Designing an antibody Fv against a phosphopantetheine-containing protein

How can a binder grip a site where exposed hydrophobic side chains lie among carboxylates? Covering the former is favorable, but burying the latter without polar partners costs energy. Our target, a phosphopantetheine-containing protein from the FCB group of bacteria, poses this problem.

Target sequence: MREKLLAYLADRIDGTELEDDTPIFSSGLIDSFDMVDLVLFIEKEAGLEMQAAEITLENFDSLGKILAFVETRSAT

Starting design: VH: EVKLVESGGGLVQPGGSRKLSCAASGFTFDALFDAWVRQAPGKGPEWVAFILVRLDLTYYADTVTGRFTISRENAKNTLYLEMSSLRSEDTAMYYCARDQGNPRDPTYLDYWGQGTSVTVSS VL: DVVMTQTPLSLPVSLGDQASISCRSSQSLVRSRSNIKLHWYLQKPGQSPKLLIYKLSNRASGVPDRFSGSGSGTDFTLKISRVEAEDLGVYFCSQHQLGSMTFGGGTKLEIK

All structures and binding effects here are model predictions, not experimental findings. Numbering is sequential along each chain. Binder residues are marked VH or VL, and unmarked residues belong to the target. Each variant is made from the working design, the best so far, and compared with it.

Problem 1. Does the variant with VH Y108H (CDR-H3) and VL N35S (CDR-L1) retain less affinity than the starting design?

Solution. Yes, it is predicted to retain less. VH Y108 originally hydrogen-bonds to D37, and VL N35 packs against R12. The shorter replacements may not reach, but the variant's pose is too uncertain to tell.

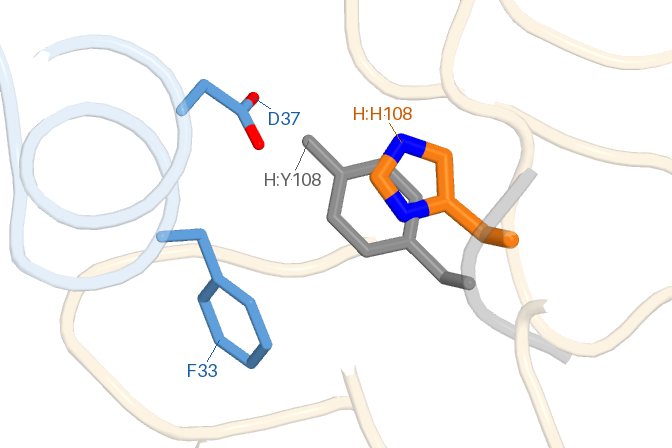
VH Y108H, laid onto the earlier pose near F33 and D37, with the old side chain gray, the new orange and target residues blue. The close-ups each come from a single predicted structure, whose polar contacts are dashed; the text follows the consensus of the predictions, so the two can differ.

Problem 2. Does VL G99D (CDR-L3) improve or spoil binding?

Solution. It greatly improves predicted binding. Glycine only grazes D31, whereas aspartate hydrogen-bonds to the backbone and side chain of S32. VL R33 also gains a salt bridge to D14. These gains apparently outweigh repulsion from nearby D31, and the edit is kept.

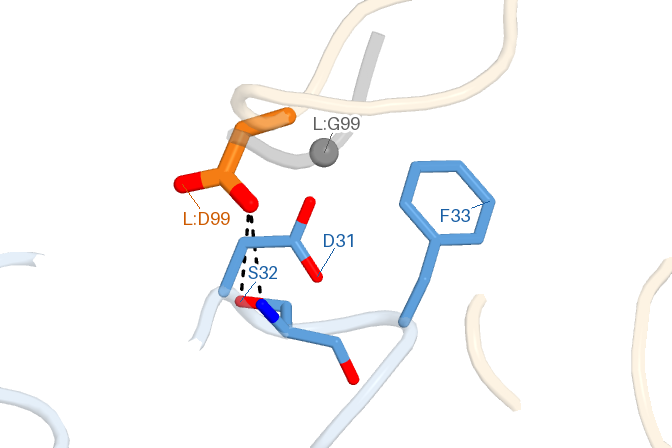
VL G99D beside D31, S32 and F33.

Problem 3. Do VH F33Y (CDR-H1) and VH L55I (CDR-H2) give the target a stronger partner?

Solution. No, a weaker one is predicted. Tyrosine still packs on the target's F33, but isoleucine loses M35 while keeping S32, V36 and I55. VL hydrogen bonds to D11 and D31 also disappear. Neither edit can be blamed individually.

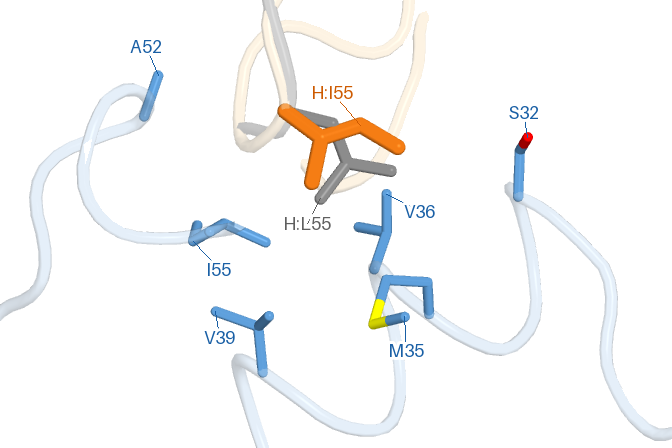
VH L55I among S32, M35, V36 and I55.

Problem 4. Where does the variant with VL H96S and VL D99N, both in CDR-L3, stand?

Solution. Behind the working design, by prediction. Asparagine keeps the S32 bonds without the repulsion, but serine hardly reaches F33, which the histidine ring covers. The salt bridge to D14 also goes. These losses may outweigh the charge relief.

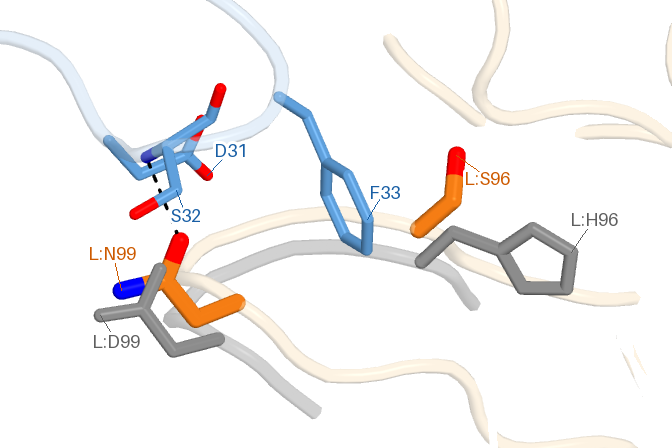
VL D99N and VL H96S near D31, S32 and F33.

Problem 5. Does the variant with VH L55R and VL R31K (CDR-L1) retain less affinity?

Solution. Yes, far less is predicted, and no reliable pose emerges. Arginine may put a charge into the largely hydrophobic patch that VH L55 covers, while lysine may lose VL R31's hydrogen bond to the G28 backbone.

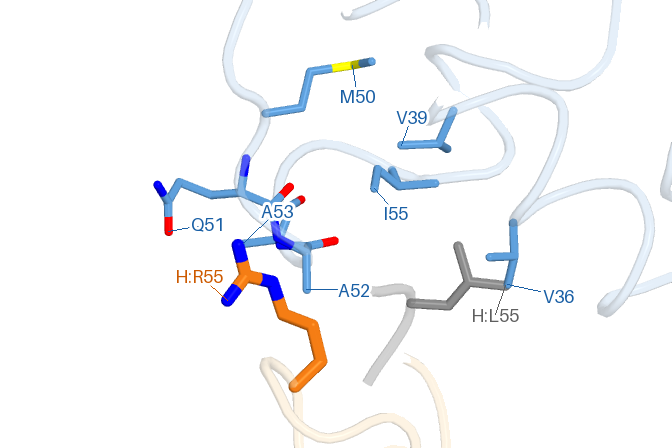
VH L55R, laid onto the earlier pose near V36, V39 and I55.

Problem 6. Do VH Y59D (CDR-H2) and VH Y108S help or harm binding?

Solution. They harm predicted binding. In the working design, VH Y59 hydrogen-bonds to S32 and VH Y108 packs on F33. Neither replacement makes a steady contact, probably because both are too short.

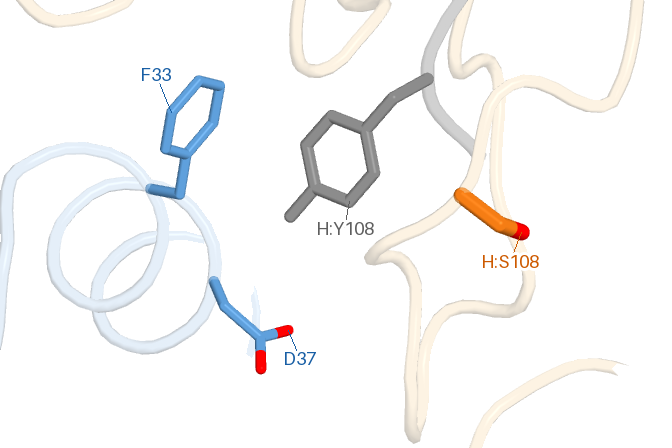
VH Y108S near F33 and D37.

Problem 7. Do VH L52G (CDR-H2) and VL L98N (CDR-L3) make a stronger partner?

Solution. No, a much weaker one is predicted, with no dependable pose. Glycine removes a side chain that packs on S32, F33 and V36, plausibly leaving a cavity. VL L98 bonds to D31 through its backbone, which asparagine could also do.

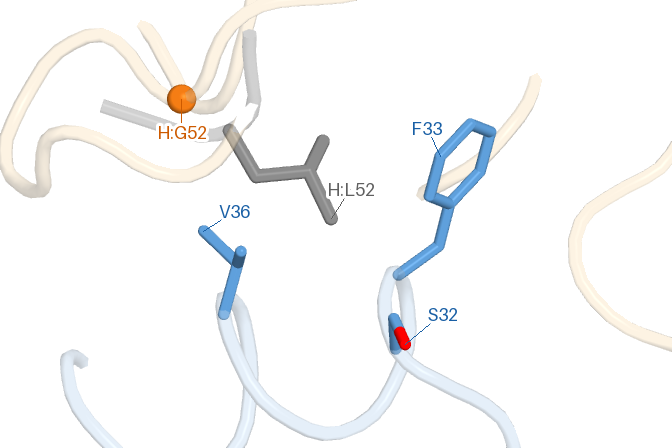
VH L52G beside S32, F33 and V36.

Problem 8. Where do VH R54K (CDR-H2) and VL L98N place the design?

Solution. Ahead in predicted binding, so both are kept. Lysine preserves arginine's salt bridge to E43 and hydrogen bond to the M50 backbone, and adds packing on V39. Asparagine retains the backbone bond to D31. Its tolerance here points toward VH L52G as the previous variant's trouble.

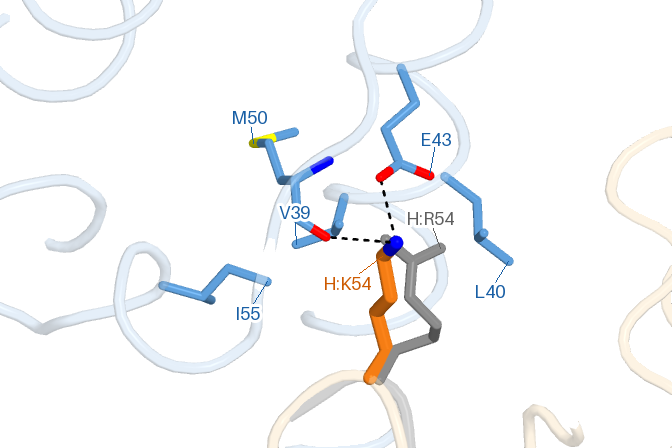
VH R54K near V39, E43 and M50.

Problem 9. Does the variant with VH P106G (CDR-H3) and VL N35D retain less affinity?

Solution. Yes, the prediction is less. Glycine gives up proline's packing on L40 and probably loosens the loop. Aspartate replaces VL N35's hydrogen bond to D37 with a like charge, this time without new bonds of its own to compensate.

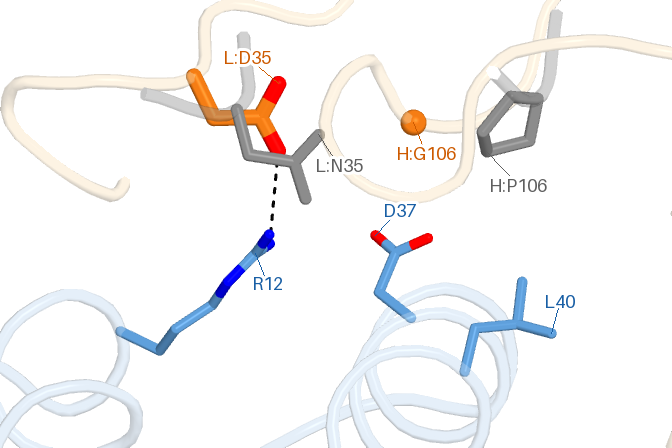
VL N35D and VH P106G near R12, D37 and L40.

Problem 10. Do VH L55I and VH Y59F improve or spoil binding?

Solution. They seem to do neither in the model, so the working design stays. Isoleucine keeps leucine's contacts here. Phenylalanine loses the hydrogen bond to S32 but still packs against it, suggesting that the ring matters more than the hydroxyl.

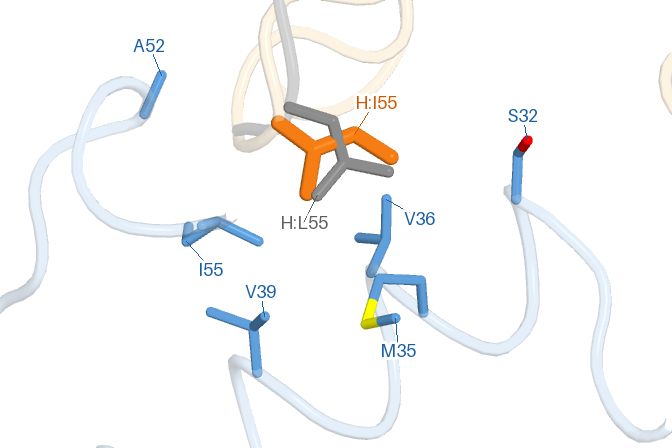
VH L55I beside S32, M35, V36 and I55.

Problem 11. Do VL V30F and VL K37R, both in CDR-L1, give the target a stronger partner?

Solution. Yes, a stronger one is predicted, and both are carried forward. VL position 30 makes no steady contact before or after. Arginine bridges D31 and D34 where lysine bridges D34 and D37, and still packs on F33. Its broad guanidinium may suit this acidic cluster, though an indirect effect of phenylalanine remains possible.

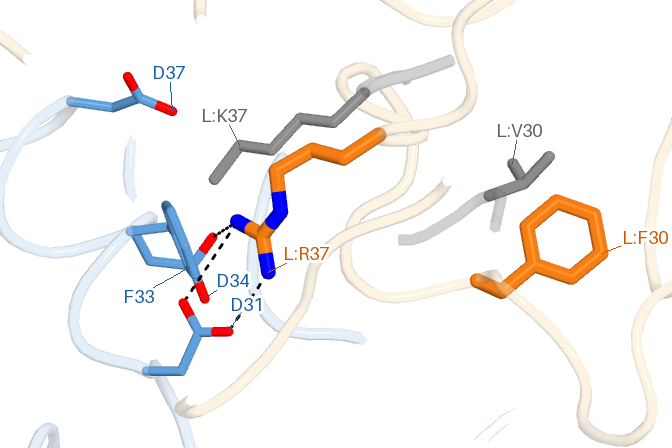
VL K37R and VL V30F, with D31, F33, D34 and D37.

Problem 12. Where does the variant with VH L55I and VL H96S stand?

Solution. It is predicted to fall behind. Isoleucine again preserves leucine's contacts, while serine largely lets go of F33, and VL R37 loses that contact too. Poorer coverage of the ring is a likely cause.

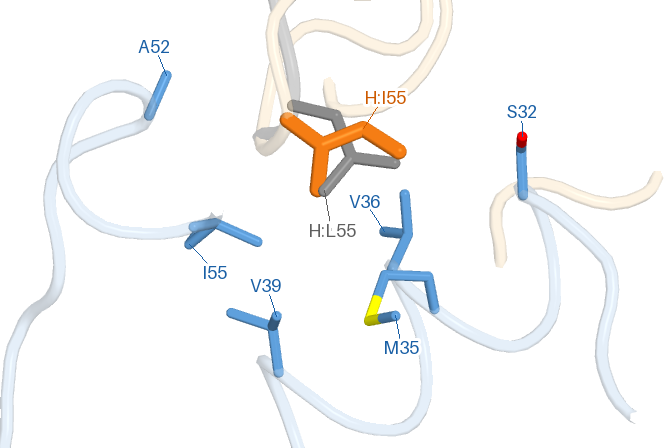
VH L55I against S32, M35, V36 and I55.

Problem 13. Does the variant with VH N102P (CDR-H3) and VL H96S retain less affinity?

Solution. Yes, less is expected. VH position 102 has no steady contact either way. Serine only brushes F33, and VH Y108 comes off it. Every variant with VL H96S has fared worse, implicating the missing histidine, although that edit never appears alone.

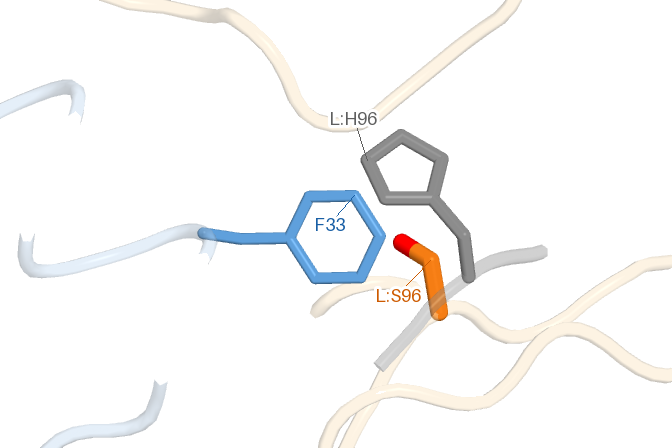
VL H96S near F33.

Problem 14. Do VH Y108R and VL N98Y help or harm binding?

Solution. They greatly harm predicted binding. Arginine loses tyrosine's packing on F33 and finds no steady partner, even on this acidic surface. VL Y98 keeps the backbone bond to D31, but its bulk may disturb neighbors: VL R31 stops packing on D31.

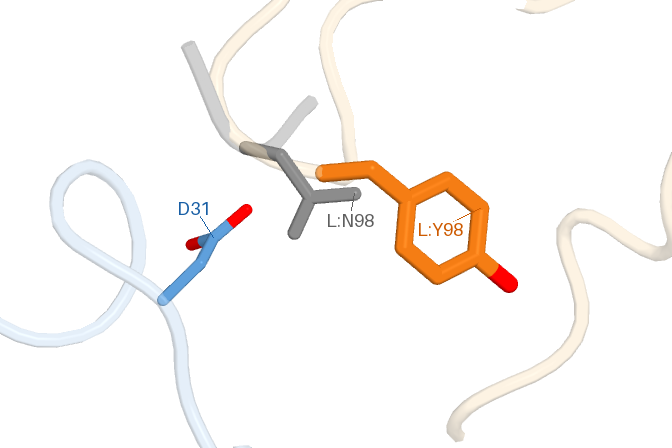
VL N98Y beside D31.

Problem 15. Do VH L52F and VL S34L (CDR-L1) make a stronger partner?

Solution. No, a far weaker one is predicted. Phenylalanine still touches S32, F33 and V36, but leucine cannot replace serine's hydrogen bond to D11. The VL R31 salt bridge to D31 and the VL N35 bond to D37 also vanish. Lost polar pairing, crowding by the ring, or both may be responsible.

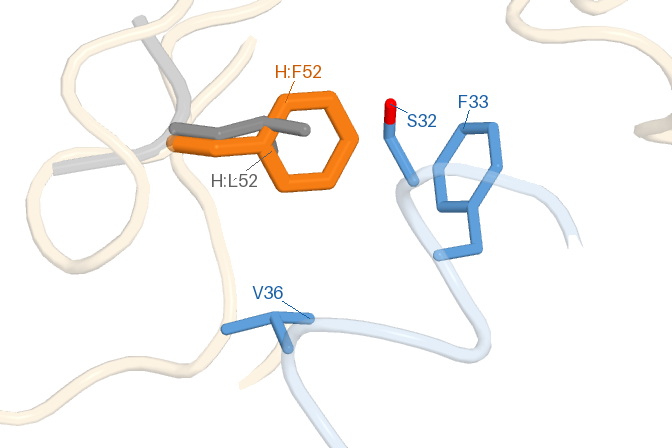
VH L52F against S32, F33 and V36.

Problem 16. Where does VL S32R (CDR-L1) leave the design?

Solution. About level in predicted binding, so the edit is not kept. Arginine retains serine's packing on R12 and adds a salt bridge to D34, while VL R31 loses packing on D31. With two binder arginines already engaging D34, another may add little.

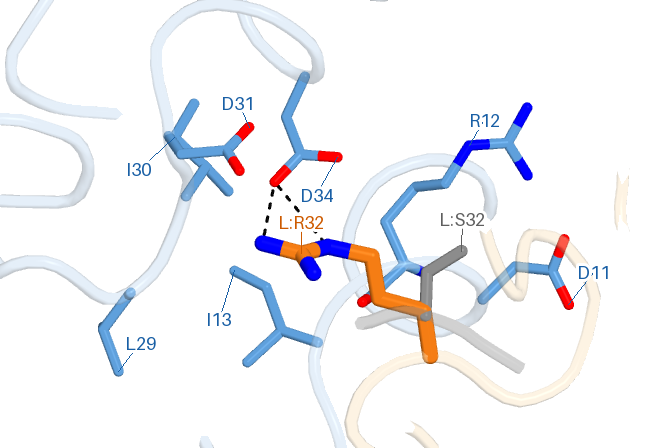
VL S32R near R12, D31 and D34.

The best design overall is variant 11, carrying VH R54K and VL V30F, K37R, L98N and G99D. It is predicted to bind far better than the start, with moderate confidence in its interface.

Final design: VH: EVKLVESGGGLVQPGGSRKLSCAASGFTFDALFDAWVRQAPGKGPEWVAFILVKLDLTYYADTVTGRFTISRENAKNTLYLEMSSLRSEDTAMYYCARDQGNPRDPTYLDYWGQGTSVTVSS VL: DVVMTQTPLSLPVSLGDQASISCRSSQSLFRSRSNIRLHWYLQKPGQSPKLLIYKLSNRASGVPDRFSGSGSGTDFTLKISRVEAEDLGVYFCSQHQNDSMTFGGGTKLEIK

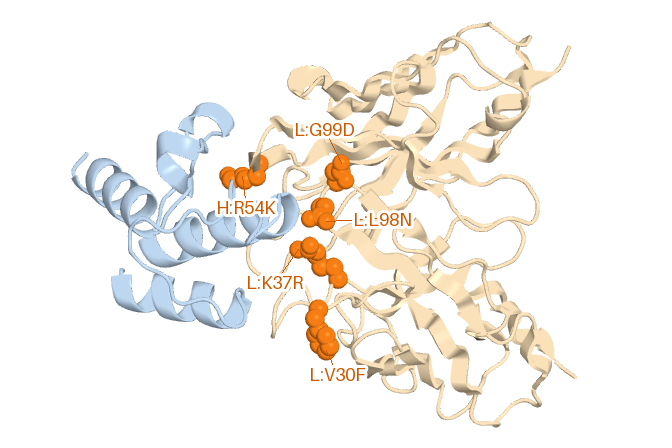
The final complex, with the target pale blue, the binder pale orange and changed side chains as orange spheres.

What does this target want? The predictions favor surrounding its F33 with rings at VH F33, F50 and Y108 and VL H96. Beside these, they favor aliphatic side chains at VH L52 and L55 over V36, a ring at VH 59 against S32, and VH L32 and P106 against L40.

Around that core, they favor well-placed charges: VL R31 and R37 for D31 and D34, VL R33 for D14, and VH K54 for E43. Neutral donors at VL S34 and N35 suit D11 and D37. Aspartate at VL 99 brings the clearest single-edit gain, although its bonds to S32 are not evident in the final model.

The predictions argue against shrinking side chains around F33, putting charge into the hydrophobic patch, or facing D37 with an acid, though these lessons come from paired edits. Extra positive charge alone brings no assured gain.